Q: A lysine at the very end of the chain marks one edge of this site on a universal stress protein from Aquificota.

The target sequence is: MSYKNILVGYDGSDPSKKALKKAVELSKIMKSDLHIVGVVRPFQFAAVDFILPEEIEAYEKEEISKEERFLKEALEIAKESGIEAKTKVLEGEPAEELMSYADANGCDLIVVGHRGAGGFKRLILGTTAGNLVKYANQSVLVVK

The starting minibinder, 63 residues long, is: MSKLTVRILSALGIRASDDTLEEALEIIRVLARNEDVVFYALKGQERDGVEVNEETYRRVLAQ

Co-folded model of the target and the binder:
Amino acid sequence: MSYKNILVGYDGSDPSKKALKKAVELSKIMKSDLHIVGVVRPFQFAAVDFILPEEIEAYEKEEISKEERFLKEALEIAKESGIEAKTKVLEGEPAEELMSYADANGCDLIVVGHRGAGGFKRLILGTTAGNLVKYANQSVLVVK
Amino acid sequence: MSKLTVRILSALGIRASDDTLEEALEIIRVLARNEDVVFYALKGQERDGVEVNEETYRRVLAQ
């Protein structure tokens, strides 16, 4: 019994690129569906009390657009290996959004890098990967 | 089949049978190459993780 529906978290960082490559290889050998999902964190309003709502909206729109470009690149990587992946940009806390997406879409494996874009190099496991390992209902593969 | 092979296959949710052995070994090879991985089967606790890398794969083949 192999995995049929793989979810990989992708934020364009080097760890997430390694995770993507591994997920694509597994999808190919297991003949599974592949979902490539990026999560954009919400704006930290408390740190910038004097920013206008329009400026917050523009910032968040730009962050979503940036993540969409990352996912477009990821889709091409999958396509080069013969995998027709689905992509999605979500907004929220990365581990929570990935788990919700996996539950809603029947993903049975979640693949992530051991750190995200902002992770400290000496950390063994970033908060996203750590929370997935602790709380996900699915199997989790952490790519170092 | 070695204990290490059975442990990795169990963590992947793959039945350890003679009919699937070649397939299972190739999956382990894919997991092991290029990057080190830690696999947490089902609902993870960190102590249930299985590290898979090229050394792990070599040990599987040697048995």

How do they meet?

A: Binder strand 1 pairs with the target's last strand and reaches that lysine, Lys144, while binder helix 2 lies against target residues from Lys22 to Met30. All structures and binding outcomes here are computed predictions, not measurements. Each mutant changes the binder and is compared with the reference, the best design so far.

Q: Binder loop residue Lys43 grazes target Tyr135, Ala136 and Asn137. Does Lys43→Trp weaken or strengthen the grip?

A: It weakens the predicted grip. No reliable pose emerges, but a bulky ring may suit this margin less well than flexible lysine.

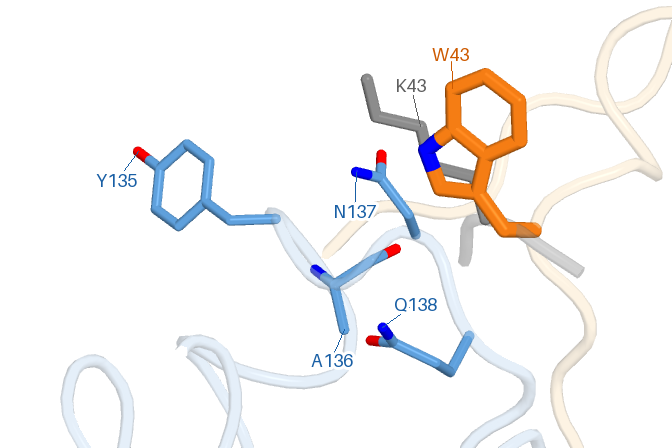
Lys43→Trp is shown near target Tyr135 to Gln138, with the old side chain gray, the new one orange and target residues blue. Each close-up shows one of several predicted models, with close polar atoms joined by dashes; a bond that most other predictions lack is treated as absent in the text.

Q: Glu46, in the same loop, has no steady target contact. Does the Glu46→Arg mutant hold on more tightly?

A: Seemingly not; its modelled grip loosens greatly, and its placement is uncertain. The contacts don't explain this, though reversing the charge might disturb the binder's own loop.

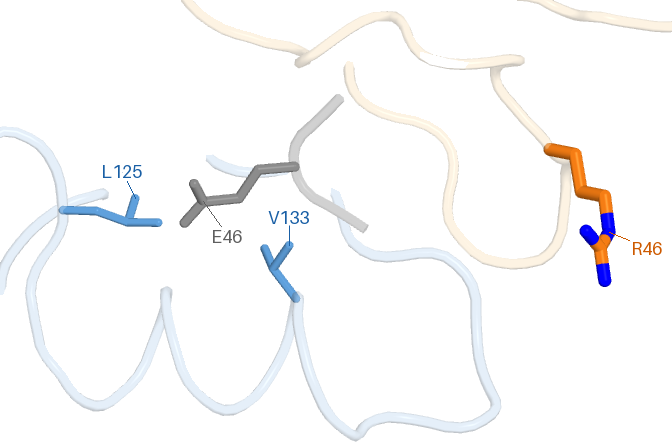
Glu46→Arg is laid onto the reference pose, with target Leu125 and Val133.

Q: Binder loop residue Gly13 brushes target Met1 and Tyr3. Tyr40, in binder strand 1, rests on target Val133 and Val142 and pairs backbones with Val140. Summarise the consequence of Gly13→Leu with Tyr40→Trp.

A: Greatly reduced predicted binding, with no dependable pose. Either larger side chain could crowd the interface, and their effects can't be separated.

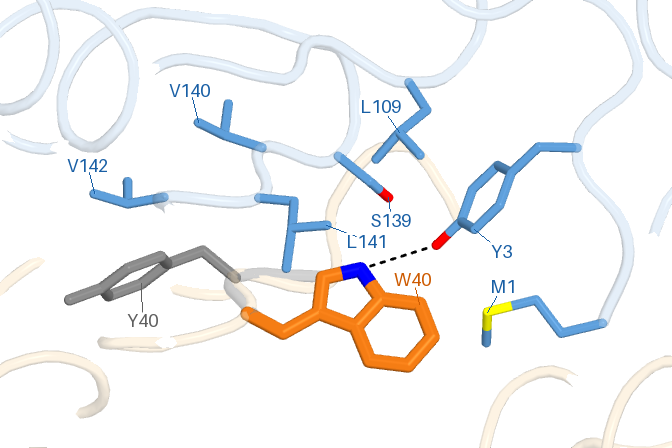
Tyr40→Trp appears with target residues including Tyr3, Val140 and Val142.

Q: Leu12, in binder helix 1, makes a backbone hydrogen bond to target Tyr3. True or false: Leu12→Ala binds less tightly than the reference.

A: True, far less tightly in the prediction, which settles on no clear arrangement. Alanine could make the same backbone bond, so the loss probably involves leucine's bulk, perhaps as support for the binder's helices.

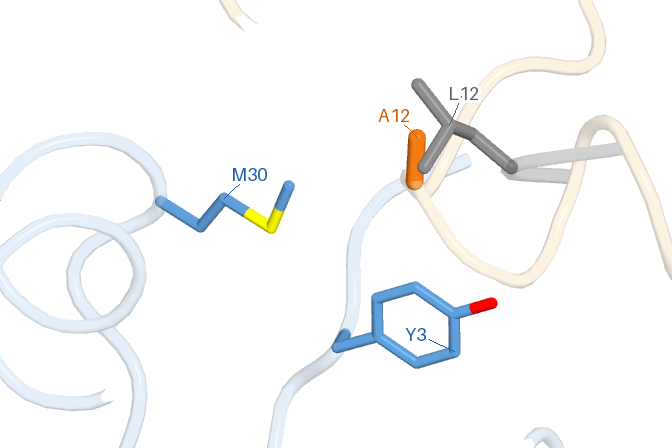
Leu12→Ala is shown with target Tyr3 and Met30.

Q: Binder loop residue Leu42 skims target Ala136 to Ser139. Describe the effect of Leu42→Val on affinity.

A: Predicted affinity holds steady, so leucine stays. The valine makes a backbone hydrogen bond to target Ser139, apparently with little net benefit.

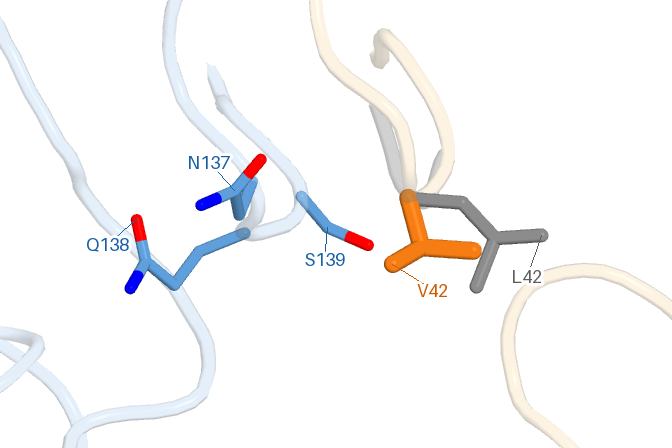
Leu42→Val is shown beside target Asn137, Gln138 and Ser139.

Q: Phe39, in binder strand 1, sits against target Tyr3, Leu109, Ser139 and Leu141. Does Phe39→Trp weaken or strengthen the grip?

A: It weakens the computed grip and leaves the pose unresolved. The larger ring may be hard to accommodate in this particular reference.

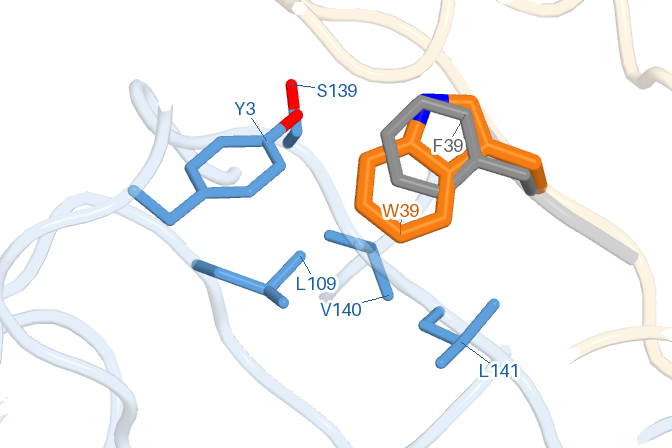
Phe39→Trp is shown among target Tyr3, Leu109, Ser139 and Leu141.

Q: Leu31, in binder helix 2, touches target Leu26 and Leu141, and its backbone hydrogen-bonds to Lys22. Does the Leu31→Tyr mutant hold on more tightly?

A: Seemingly not; its predicted grip loosens sharply, without a trustworthy pose. Leucine bridges the target's helix and strand, in a greasy space probably unsuited to a long ring with a polar tip.

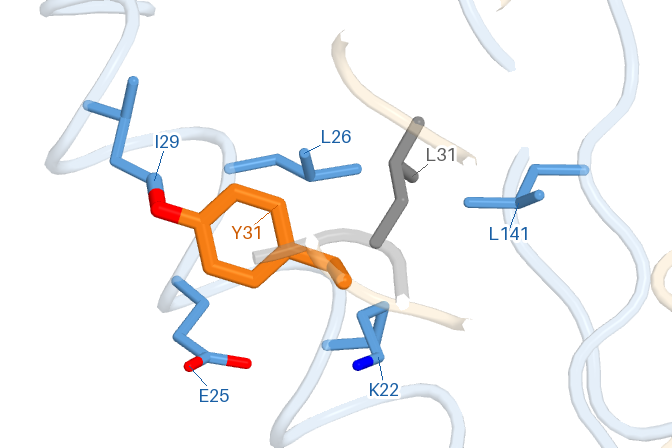
Leu31→Tyr appears with target Lys22, Leu26 and Leu141.

Q: Summarise the consequence of Phe39→Asn, which removes the binder ring lying against target Tyr3, Leu109, Ser139 and Leu141.

A: Greatly reduced binding is predicted, and the binder can't be placed reliably. A polar amide is probably a poor partner for this largely hydrophobic patch.

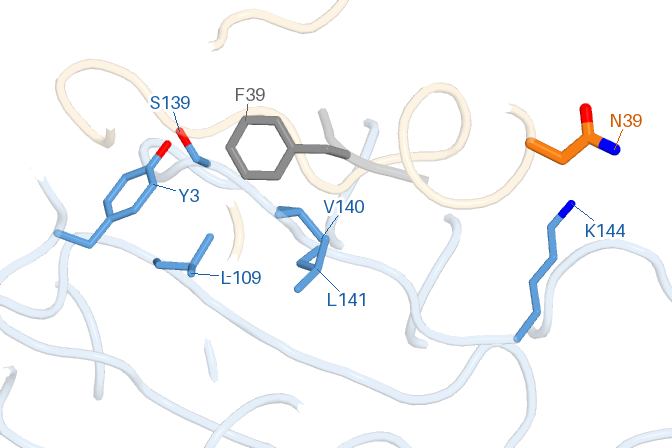
Phe39→Asn is laid onto the reference pose, with target Tyr3, Leu109 and Leu141.

Q: Ala41, just past binder strand 1, only grazes target Ser139. True or false: Ala41→Leu binds less tightly than the reference.

A: True, it is expected to bind less tightly. Its contacts are uncertain, but there may be too little room for leucine where the strand ends.

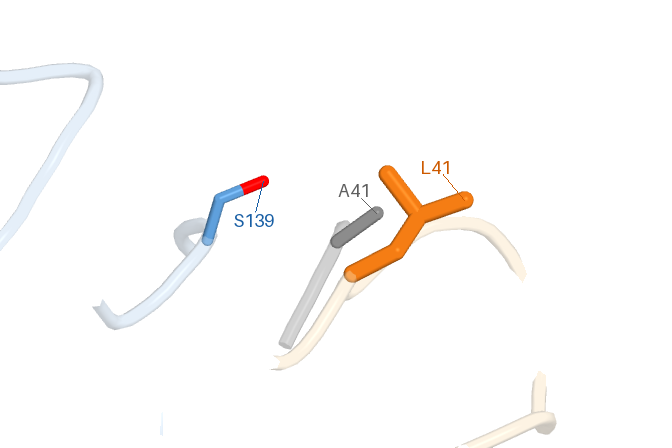
Ala41→Leu is shown next to target Ser139.

Q: Glu26, in binder helix 2, leans on target Ile29, and Glu51, in binder strand 2, forms a salt bridge with target Lys144. Describe the effect of Glu26→Leu with Glu51→Gln.

A: Predicted affinity holds steady, and the starting design remains the reference. The leucine still meets target Ile29, the glutamine hardly reaches Lys144, and binder Glu35 gains a salt bridge with target Lys22. The effects may cancel, or each may be small.

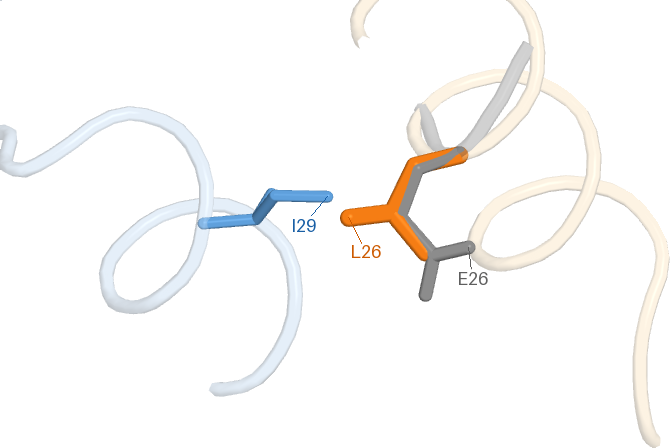
Glu26→Leu is shown against target Ile29.

Q: Asp36, just before binder strand 1, lies against target Lys144, and their backbones share a hydrogen bond. Does Asp36→Pro weaken or strengthen the grip?

A: It strengthens the predicted grip, and this mutant becomes the reference. Proline keeps both contacts. Binder Glu35 trades contact with target Val143 for Lys144 and gains a backbone hydrogen bond to Lys22, while binder Arg47 bonds to the backbone of target Ala136. Proline restricts backbone rotation, so it plausibly holds the strand's entrance ready for pairing.

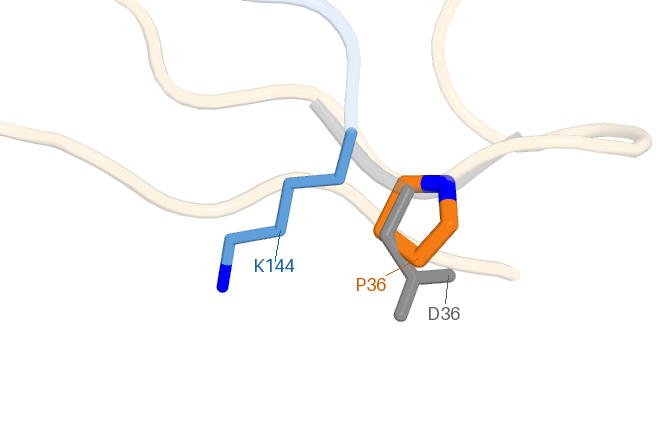
Asp36→Pro is shown beside target Lys144.

Q: Binder loop residue Arg33 has a salt bridge with target Glu25 and a backbone hydrogen bond to Lys22. Does the Arg33→Glu mutant hold on more tightly?

A: Seemingly not; its modelled grip stays similar, and arginine is retained. The backbone bond survives, but the salt bridge goes, as does binder Arg47's packing against target Val133. That suggests the bridge contributes little.

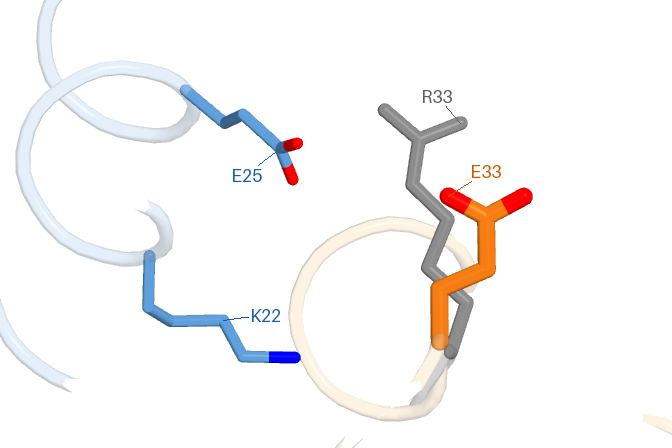
Arg33→Glu appears with target Lys22 and Glu25.

Q: In the binder's loops, Asp19 has no lasting target contact, and Leu42 now brushes target Asn137 and Ser139. Summarise the consequence of Asp19→Val with Leu42→Pro.

A: Enhanced predicted binding, so both changes enter the reference. The valine grazes target Met1, the proline rests on Ser139, and binder Lys43 pairs backbones with target Asn137. Binder Phe39 and Arg47 lose their packing against target Leu109 and Val133, respectively. Proline may steady the strand's exit, but neither change can be credited alone.

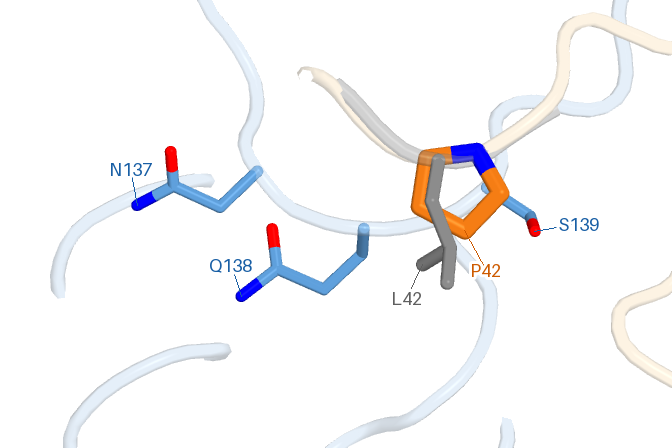
Leu42→Pro is shown beside target Asn137, Gln138 and Ser139.

Q: Glu23, in binder helix 2, touches target Met1. True or false: Glu23→Lys binds less tightly than the reference.

A: False; computed binding is roughly equal, and the change isn't kept. The lysine hydrogen-bonds to the backbone of target Ile29. Among other shifts, binder Pro42 gains contact with target Asn137 and Gln138, while binder Lys43 leaves target Asn137 for Tyr135. These exchanges seem to balance.

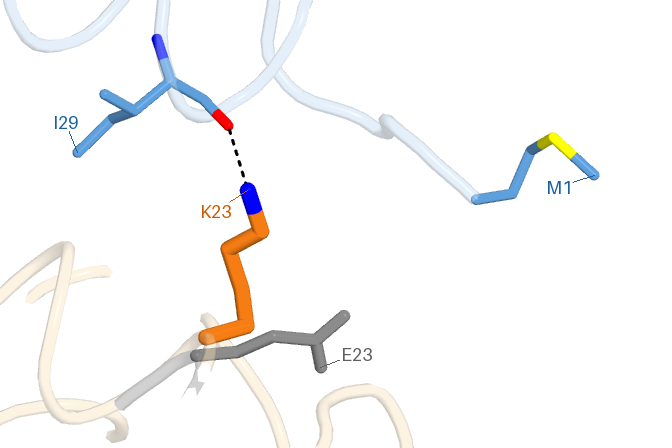
Glu23→Lys appears with target Met1 and Ile29.

Q: In this reference, binder Phe39 packs only against target Leu141. Describe the effect of Phe39→Trp here.

A: Predicted affinity rises, making this the reference. Tryptophan reaches target Tyr3, Leu109 and Ser139 as well as Leu141, and binder Ile14 gains contact with target Tyr3. The same change was unfavorable in the starting design, so the changes kept since then probably alter how the ring is seated.

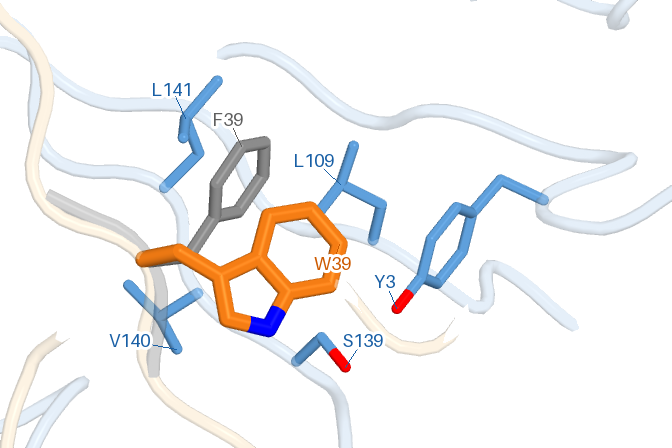
Phe39→Trp is shown with target Tyr3, Leu109, Ser139 and Leu141.

Q: Val38, in binder strand 1, pairs backbones with target Val142. Does Val38→Met weaken or strengthen the grip?

A: Neither; the predicted grip is essentially unchanged, and valine stays. Methionine keeps the pairing and adds contact with target Lys144, which suggests that this position works mainly through its backbone.

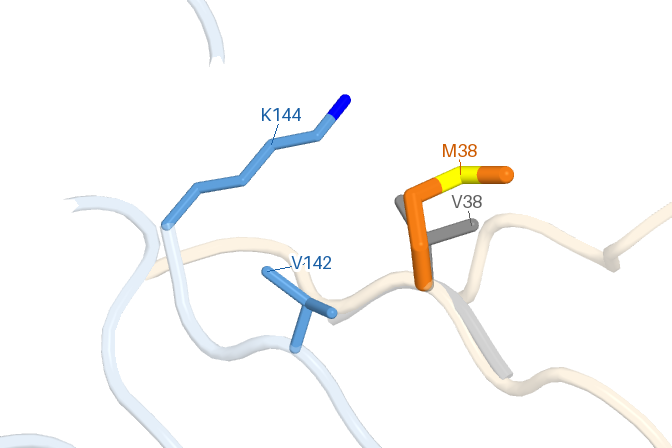
Val38→Met is shown near target Val142 and Lys144.

Q: Binder Gly13 now makes a backbone hydrogen bond to target Ser2. Does the Gly13→Tyr mutant hold on more tightly?

A: Seemingly not; its modelled grip loosens greatly. The tyrosine lies against target Tyr3, but the Ser2 bond disappears, and binder Ile14 and Val19 lose their packing against target Tyr3 and Met1, respectively. Glycine may permit a turn or close approach that larger residues prevent, which would also fit the mutant containing Gly13→Leu.

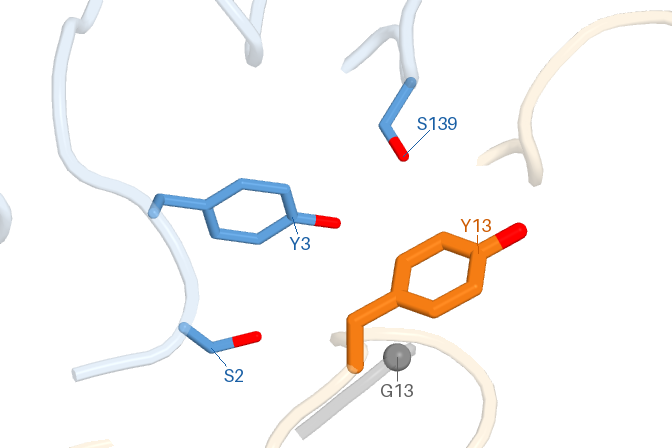
Gly13→Tyr appears with target Ser2, Tyr3 and Ser139.

Q: Binder Trp39 spans target Tyr3, Leu109, Ser139 and Leu141. Summarise the consequence of Trp39→Val.

A: Enhanced predicted binding, and the change is kept. Valine touches only target Leu141, but binder Leu12 now meets target Leu109, binder Ile27 reaches target Met1, and binder Ala11 makes a backbone hydrogen bond to target Ser139. Binder Gly13 loses its bond to target Ser2. Valine is hydrophobic and suits strands, and its smaller size may let helix 1 settle closer.

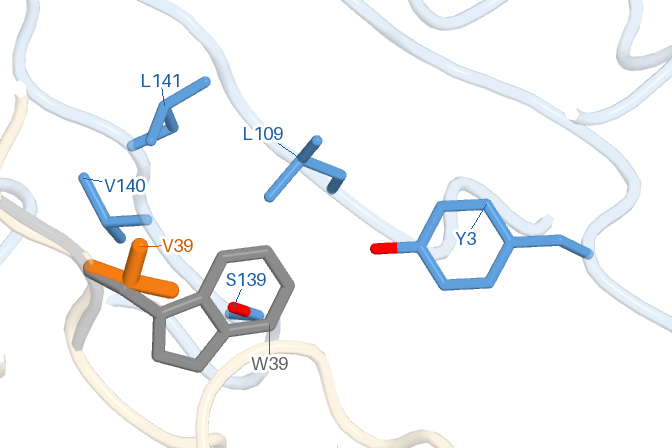
Trp39→Val is shown among target Tyr3, Leu109, Ser139 and Leu141.

Q: Which design ranks best overall?

A: The one carrying Asp19→Val, Asp36→Pro, Phe39→Val and Leu42→Pro relative to the start. Its predicted binding is far better than the starting design's, and its interface is modelled with confidence.

Its sequence is: MSKLTVRILSALGIRASDVTLEEALEIIRVLARNEPVVVYAPKGQERDGVEVNEETYRRVLAQ

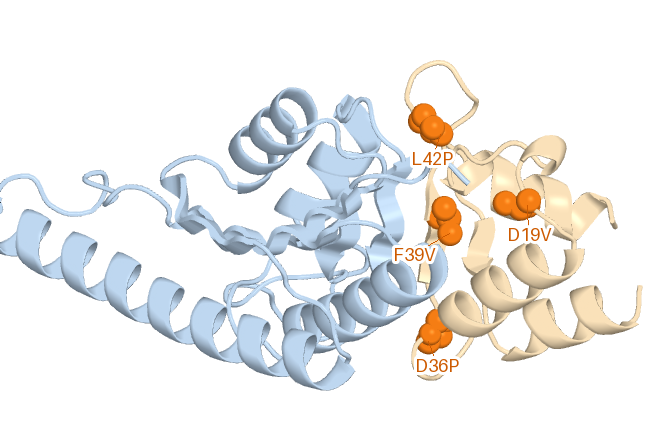
The whole final complex shows the target in pale blue and the binder in pale orange, with side chains that differ from the start as orange spheres.

Q: What does this target want from a binder?

A: The predictions favor a strand paired along the target's last residues, with binder positions 36, 38 and 40 bonding to the backbones of target Lys144, Val142 and Val140. Hydrophobic side chains flank that pairing: binder Val37 and Val39 meet target Leu141, and binder Tyr40 covers target Val133 and Val142. At binder position 39, compact valine ranks above tryptophan despite touching less, and the ring's value depends on the surrounding sequence. Proline is favored at the strand's entrance, position 36, and possibly at 42, where it appears only together with Val19.

Beside the strand, the predictions favor aliphatic side chains, with binder Ile27, Val30 and Leu31 covering target Leu26, Ile29 and Met30, and binder Leu12 reaching target Leu109. The salt bridges from binder positions 33 and 51 look less important, though 51 changes only as part of a pair.

On the binder, the predictions argue against polar asparagine at 39, trimming Leu12, and bulky replacements for Gly13, Leu31, Ala41 or Lys43. They also disfavor arginine at 46, so even a position with no steady target contact may not be free to change.